# Fitting a minibinder to a Thoeris anti-defense protein

How does a small protein grip a surface that is partly oily and partly polar? This site on a Thoeris anti-defense 2-like domain-containing protein mixes tyrosine rings and valines with charged side chains and exposed backbone. Burying the oily parts is generally favorable, but a polar group that loses its water needs a new partner.

The target: MDIGYARDLIKQGKKAARKGWNGSNMFIYYVPAASYPPVTDVAKEAFGGEDVPYREYVALKTAQGDVATWSPSGSDFLADDWVEVTEGGN

The starting binder, 84 residues long: SEAEEIARIEGGILASAQAGDPKRAKKLAELFKNGDLKEAMKLIRELVDKYALHYLDKNGNIVPLTKDSPELKAFMAELERQAQ

Computed backbone of the complex, before any changes:
């Protein structure tokens, strides 16, 4: 499936990967925009007790198990081997 | 500022936890709301061992949060101070 399929999957809270990543345990996921009440006194004072906005982004779970910023390469954008990741949780 | 960075860490913990374990992320948010900071710290330590917790810095870059990361240590120290 194409990158539009991958985009729709992650927007639903699902995980997507390239089949060509060959079971590396790599996948992308979406973090939606939200606002959070400040927790620490430092943050409460700085934001006047108002909710702090947090922007949306796409994250890559790397083969090493850490997380990185993700942007599609030209090959990712053109790829037709996008699949849903359904195992292993998050 | 330092206060803004702490706020980004707070939001990032909740946002990234939601992506990994929505049930425990909801519990964490409840603990924060109720001021149960000792239980919140315990839960954060469990989540950091199992999930790729992180936050976005001022430039929009992902910064990982692990038990050894200075950013998580700074946040946990502030929670500890408030829990006294």
């Amino acid at each position: 499936m194409d990158i539009g399929y991958a985009r729709d999957l992650i927007k639903q809270g699902k995980k997507a990967a390239r089949k060509g990543w060959n079971g590396s345990n790599m996948f992308i996921y979406y973090v939606p925009a939200a606002s959070y009440p400040p927790v620490t006194d430092v943050a409460k004072e700085a934001f006047g007790g108002e909710d702090v906005p947090y922007r949306e982004y796409v994250a890559l779970k790397t083969a090493q198990g850490d997380v990185a910023t993700w942007s599609p390469s030209g090959s990712d954008f053109l790829a037709d081997d996008w699949v849903e990741v359904t195992e292993g949780g998050n | 500022s330092e206060a803004e960075e702490i706020a980004r860490i707070e939001g990032g913990i909740l946002a990234s936890a939601q992506a990994g374990d929505p049930k425990r992320a909801k519990k964490l948010a409840e603990l924060f709301k109720n001021g149960d900071l000792k239980e919140a710290m315990k839960l954060i330590r469990e989540l950091v061992d199992k999930y790729a917790l992180h936050y976005l810095d001022k430039n929009g870059n992902i910064v990982p949060l692990t038990k050894d990361s200075p950013e998580l240590k700074a946040f946990m120290a502030e929670l500890e101070r408030q829990a006294q």

Every structure and every verdict on binding here comes from computation, and none from experiment. Each candidate makes one or two replacements in the incumbent, the best design so far, and is judged against it. Replacements always refer to the binder.

## The binder's strands and flanking helices

Should we consider H54M+D57Q a downgrade from the starting design?

Prediction: Yes, a downgrade. In the binder's first strand, His54 hydrogen-bonds to target Tyr57 and lies against Tyr57 and Val67. Methionine cannot supply that bond, and it meets target Tyr29 instead as the binder adopts a different pose. Binder position 57 has no steady contact before or after, so suspicion falls on losing the histidine, though the pair leaves this unproven.

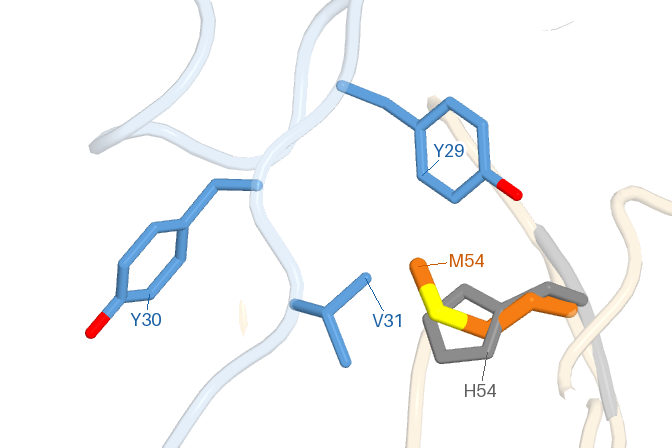
H54M near target Tyr29, Tyr30 and Val31, with the old binder laid onto the new pose, the old side chain gray, the new one orange and target residues blue. In every panel, a dashed line is a polar contact in that particular model; the text follows the consensus of the predictions, so the two can differ.

Would Q82Y make the binder hold the target more firmly?

Prediction: No, far less firmly. Gln82, in the binder's fourth helix, rests against target Thr40 and Asp41 and hydrogen-bonds to the Asp41 backbone. With tyrosine, the binder has no reliable placement. A rigid ring may be unable to reproduce that backbone bond.

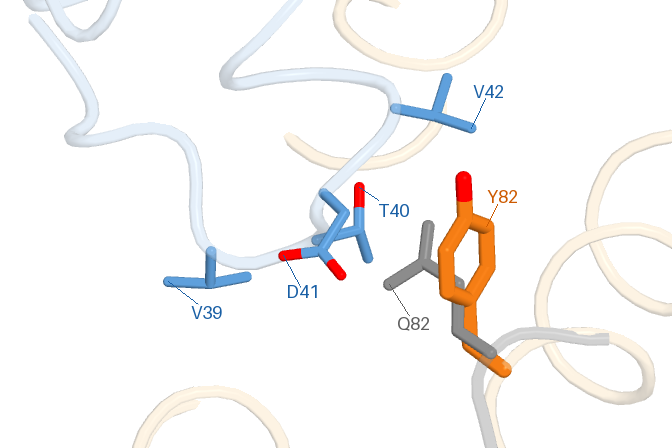
Q82Y beside target Val39, Thr40, Asp41 and Val42.

Up, down or flat: where does binding go after F32Y+L53P?

Prediction: Down. The ring at position 32, in the binder's second helix, still touches target Val39, and loop position 53 still has no steady partner. Binder Ala52 loses target Lys61, while binder Ala7 gains target Ala43. Proline may distort the loop, but the added hydroxyl could also be responsible.

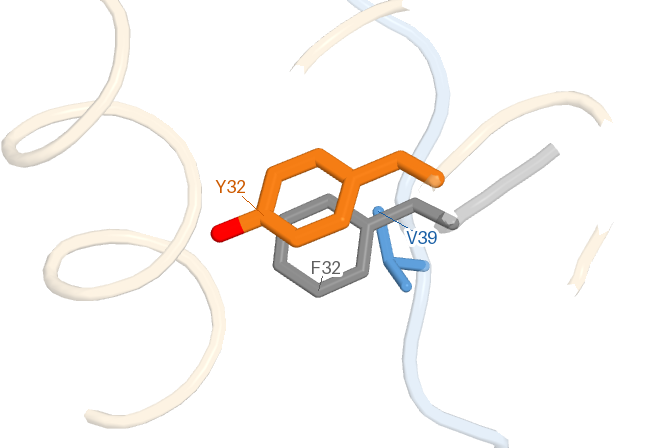
F32Y beside target Val39.

Does F32L weaken the interaction?

Prediction: Yes, it weakens it. Leucine keeps the contact with target Val39, while binder Glu10 shifts its packing from target Thr40 to Pro38. Perhaps phenylalanine's broad face seats this target loop better than a smaller, branched side chain does.

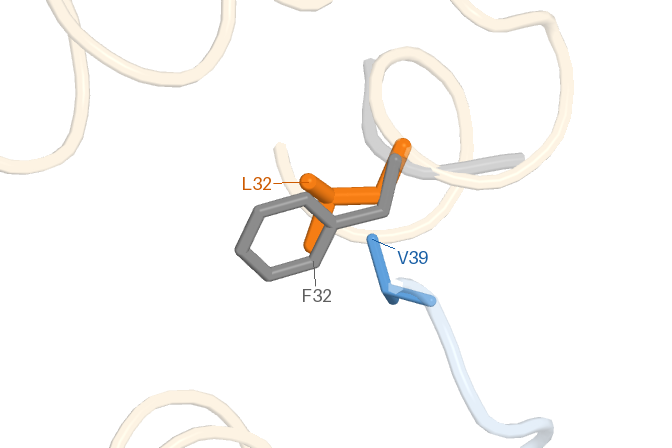
F32L beside target Val39.

Is I62F+Q82F a step down from the incumbent?

Prediction: Yes, a long step down. Ile62, in the binder's second strand, nestles among target Tyr57, Ala59, Val67, Ala68 and Thr69, and its backbone bonds to Thr69. With phenylalanine here and at 82, no convincing complex emerges. One ring may crowd this patch, and the other cannot make glutamine's hydrogen bond, so either could be at fault.

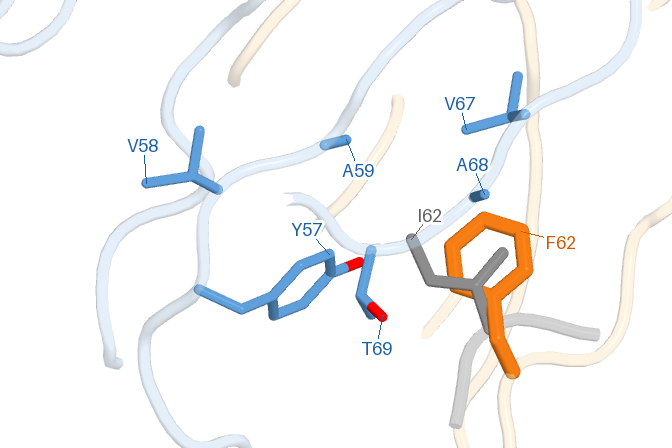
I62F among target Tyr57, Ala59, Val67, Ala68 and Thr69.

## The target's tyrosines

With A15F, would the binder grip more tightly?

Prediction: No, much more loosely. Ala15, in the binder's first helix, touches target Tyr36 and Tyr54. Another ring might seem good company for them, yet the binder no longer settles into a dependable pose. Possibly the ring is too wide and stiff for the space.

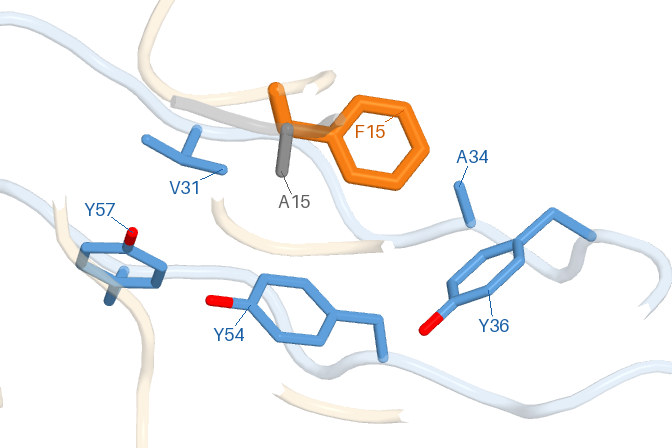
A15F among target Val31, Tyr36, Tyr54 and Tyr57.

After A15R+Q82D, is binding up, down or flat?

Prediction: Up, by a large margin, and this candidate replaces the starting design as incumbent. Binder Arg15 keeps alanine's partners, extends to target Val31 and Tyr57, and hydrogen-bonds to the backbone of target Pro32 and Arg55. Unlike phenylalanine, arginine can thread a flexible chain between rings and offer a polar tip beyond them.

Binder Asp82 retains the backbone bond to target Asp41, despite their like charges. Binder Leu79 gains target Thr40, while binder Leu56 loses target Arg55. The contacts suggest that arginine contributes most, but neither replacement is tested alone.

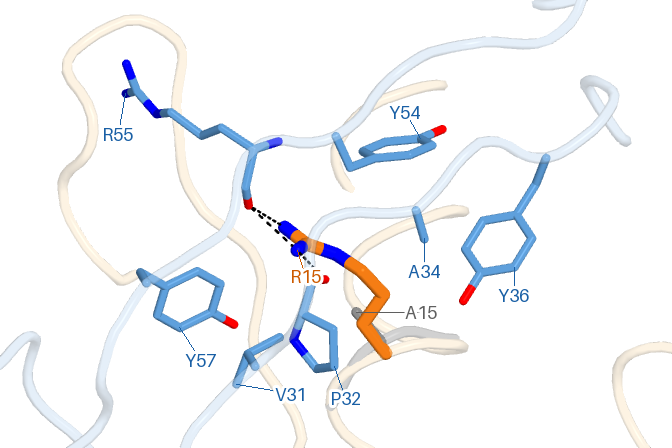
A15R among target Val31, Pro32, Tyr36, Tyr54, Arg55 and Tyr57.

Does H54W+L56I loosen the association?

Prediction: Yes, severely. In the incumbent's first strand, His54 and Leu56 both lean on target Tyr57, and the histidine hydrogen-bonds to it. The candidate cannot be placed with confidence. Tryptophan's bulk is a plausible cause, although isoleucine's branching near the backbone may also matter.

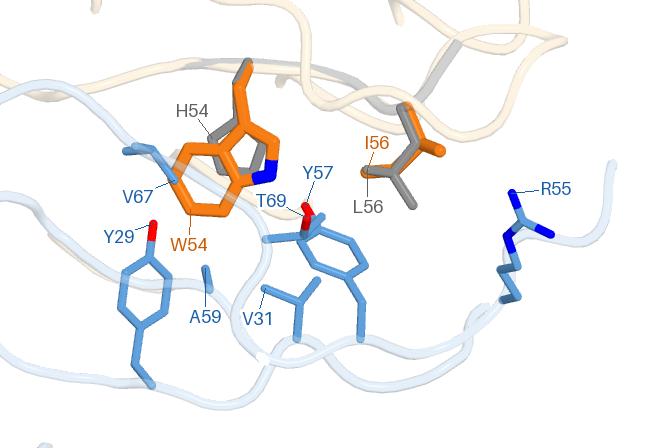
H54W+L56I laid onto the earlier design's pose, near target Tyr29, Arg55, Tyr57 and Val67.

Should H54Y alone count as a downgrade?

Prediction: Yes, a large one. Again no trustworthy pose appears, and this time the loss belongs to binder position 54. Tyrosine is aromatic and can form hydrogen bonds, so histidine's compact size and bonding geometry are probably what suit target Tyr57 and Val67.

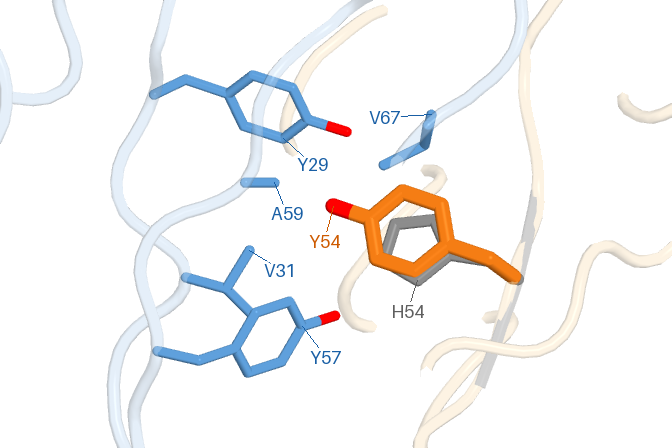
H54Y laid onto the earlier design's pose, near target Tyr29, Tyr57 and Val67.

## Around the target's Thr40 loop

Would the hold be firmer with R8A+F75M?

Prediction: No, about as firm as before, so the incumbent stays. Position 8 in the binder's first helix only grazes target Tyr54, whether as arginine or alanine. In the fourth helix, methionine takes over phenylalanine's contact with target Thr40. Little changes at the interface.

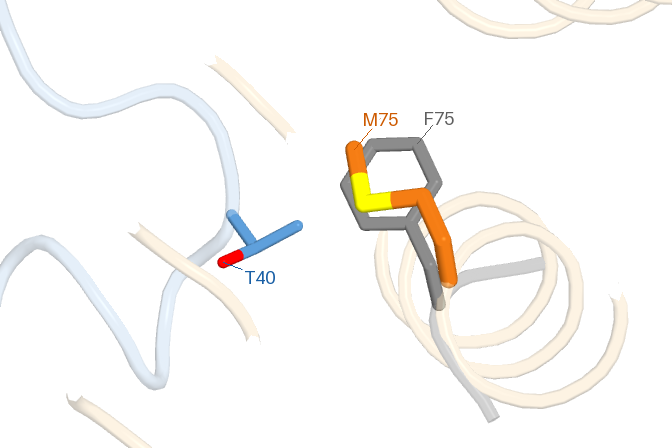
F75M beside target Thr40.

Up, down or flat: what does A29M do to binding?

Prediction: Flat, and the replacement is not kept. Ala29, in the binder's second helix, has no steady partner, whereas methionine reaches target Tyr36. An added contact need not be a gain, perhaps because holding a flexible side chain still has its own cost.

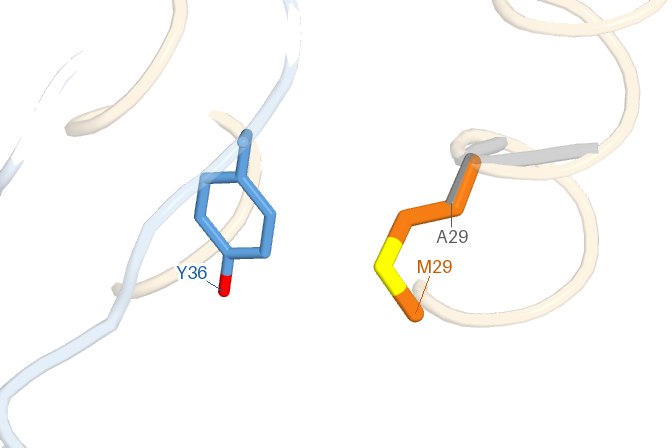
A29M beside target Tyr36.

Is the interaction weakened by F75L?

Prediction: No, it tightens, and Leu75 joins the incumbent. Phenylalanine sits against target Thr40, while leucine hardly reaches it, so the contacts do not explain the gain. Since methionine brought no clear benefit in its paired candidate, leucine's particular shape may help the helix settle.

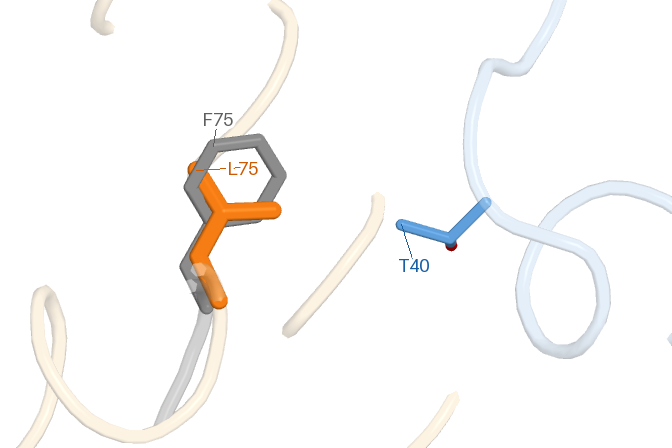
F75L beside target Thr40.

Would we call P64N+E78R a downgrade?

Prediction: No, an upgrade, and both replacements carry forward. Pro64, in the binder's second strand, has no steady contact, but asparagine meets target Asp66 and hydrogen-bonds to the backbone of target Val67. In the fourth helix, Arg78 touches target Thr40 and Val42 just as glutamate does. Binder Ala52 also picks up target Lys61. The new bond may help, as may a positive charge in the neighborhood of target Asp41, but we cannot divide the credit.

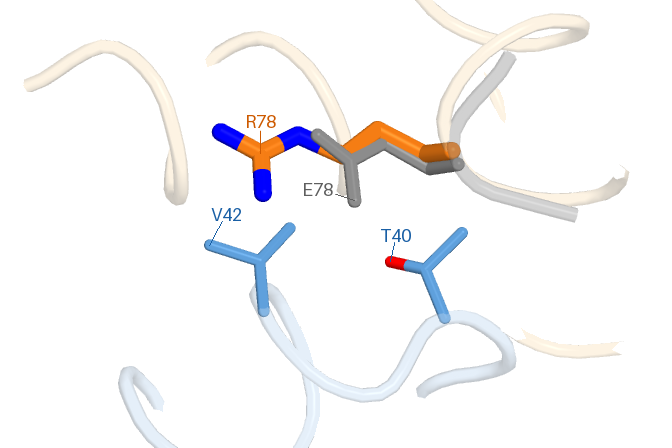
E78R beside target Thr40 and Val42.

Would D82Y fasten the binder more securely?

Prediction: No, far less securely. Tyrosine lies against target Thr40 and Asp41 and hydrogen-bonds to target Lys44, but the bond to the Asp41 backbone disappears. Binder Glu10 and Arg78 also lose their packing against Thr40. Together with Q82Y, this suggests that a compact backbone-bonding residue matters more here than relief from like charges.

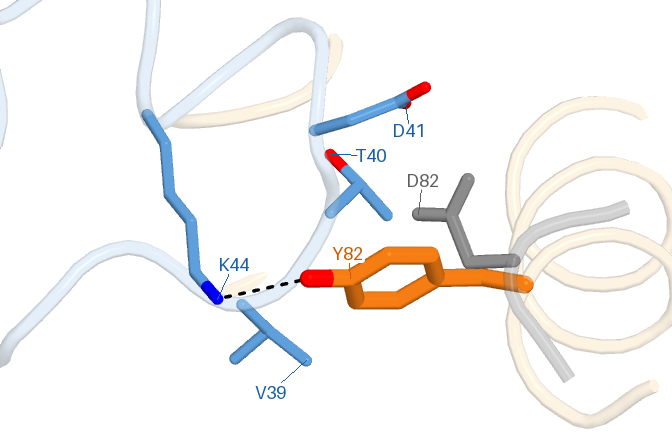
D82Y among target Val39, Thr40, Asp41 and Lys44.

Does binding go up, go down or stay flat with E10S+L37V?

Prediction: Down, sharply. Glu10, in the binder's first helix, hydrogen-bonds to the backbone of target Val39 and Thr40 and to the Thr40 side chain. Serine merely touches Val39. In the third helix, valine loses Leu37's faint contact with Val39, and elsewhere binder Ile6 loses target Val42. Serine's short reach is the likelier cause, though it is not isolated.

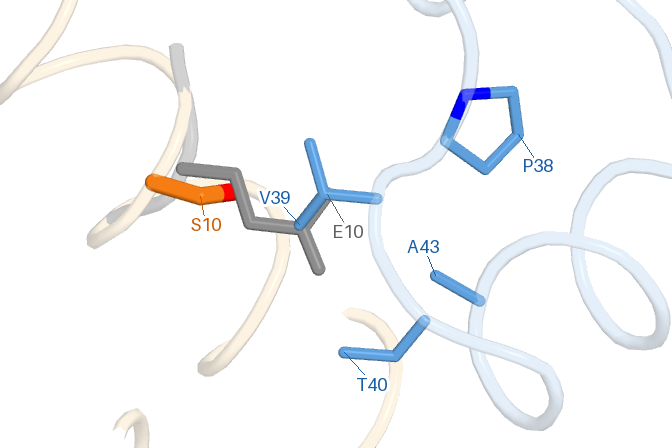
E10S beside target Pro38, Val39, Thr40 and Ala43.

## The binder's loop and first helix

Does A52S weaken the binder's hold?

Prediction: No, it is essentially unaffected, and alanine stays. Ala52, in a binder loop, touches target Lys61. Serine hydrogen-bonds to that lysine and to the backbone of target Gly65. These bonds may only repay the cost of taking the hydroxyl out of water.

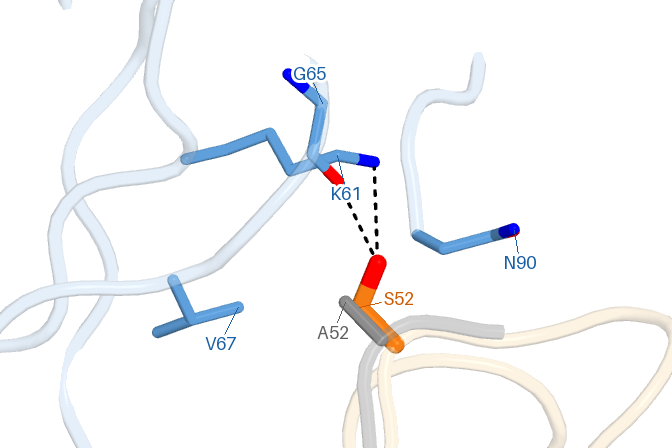
A52S among target Lys61, Gly65, Val67 and Asn90.

Is A3I a downgrade from the incumbent?

Prediction: Yes, a downgrade. Both side chains touch target Val42 from the start of the first helix. With isoleucine, however, binder Glu4, Ile6 and Ala7 lose target Phe47, Val42 and Val52, respectively. The extra bulk seems to prop the helix away from the surface.

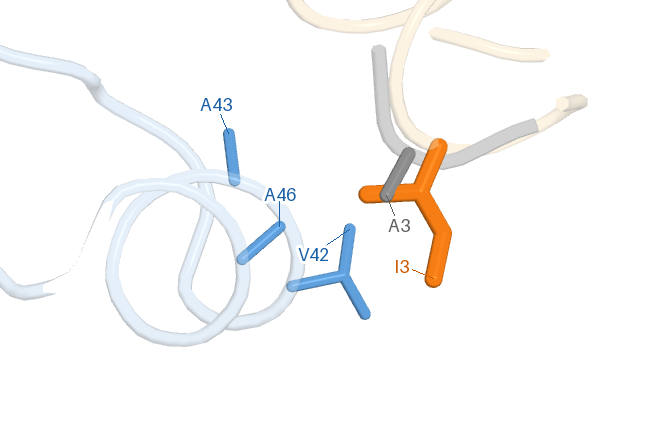
A3I beside target Val42, Ala43 and Ala46.

Would R15H+L37V hold the target more firmly?

Prediction: No, far less firmly. Histidine preserves the contacts with target Val31, Tyr36 and Tyr54 and the backbone bond to Pro32, but loses arginine's reach to Tyr57 and Arg55. Binder Val37 has no steady contact. The backbone of binder Gly60 gains a bond to target Arg55, while binder Ala7 and Glu10 lose packing against target Val52 and Thr40, respectively. Arginine's length appears valuable, but L37V occurs in both this candidate and the Ser10 one, and could contribute to both losses.

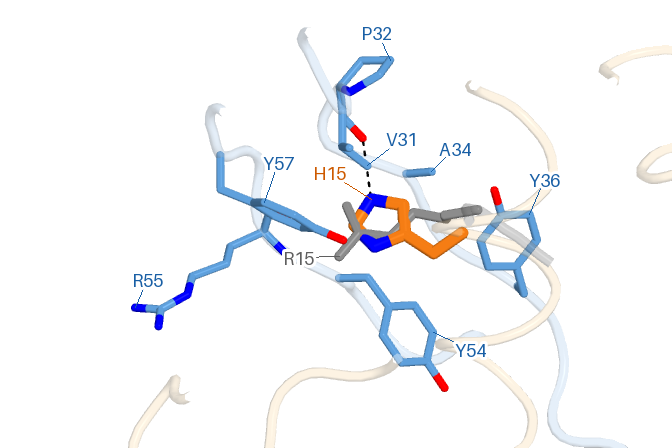
R15H among target Val31, Pro32, Tyr36, Tyr54, Arg55 and Tyr57.

## The whole interface

The best design carries A15R+P64N+F75L+E78R+Q82D. Its interface is modelled with confidence, and it is predicted to bind far better than the start.

Its sequence: SEAEEIARIEGGILRSAQAGDPKRAKKLAELFKNGDLKEAMKLIRELVDKYALHYLDKNGNIVNLTKDSPELKALMARLERDAQ

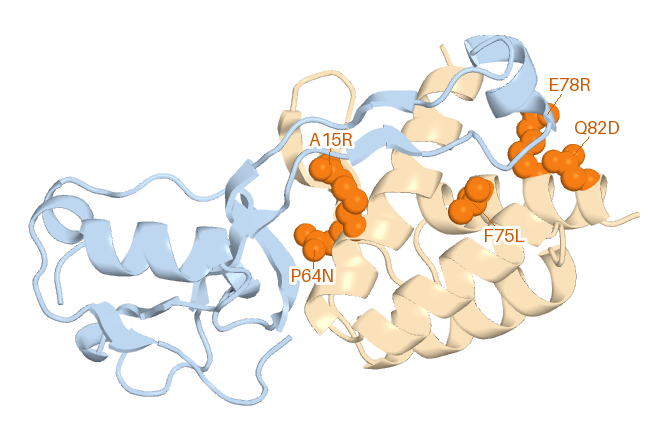
The final complex, with the target pale blue, the binder pale orange and side chains that differ from the start shown as orange spheres.

What, then, does this target want? The predictions favor side chains that fit closely while hydrogen-bonding to its backbone. On the binder, that means a long, flexible arginine at 15 among the target's tyrosines, glutamate at 10 against target Val39 and Thr40, and a compact polar residue at 82 beside target Asp41. Binder Asn64 follows the same theme and is favored together with Arg78. Much of this evidence comes from paired replacements, so the individual shares remain uncertain.

Around these positions, the predictions favor histidine at binder position 54 for target Tyr57, phenylalanine at 32, leucine at 75 and a small residue at 3. They argue against rings at 15 and 82, larger rings at 54, and added bulk at 3 and possibly 62. Extra contacts at 29 and 52 bring no clear predicted gain, so a new contact is best judged alongside its cost and its effect on the contacts already there.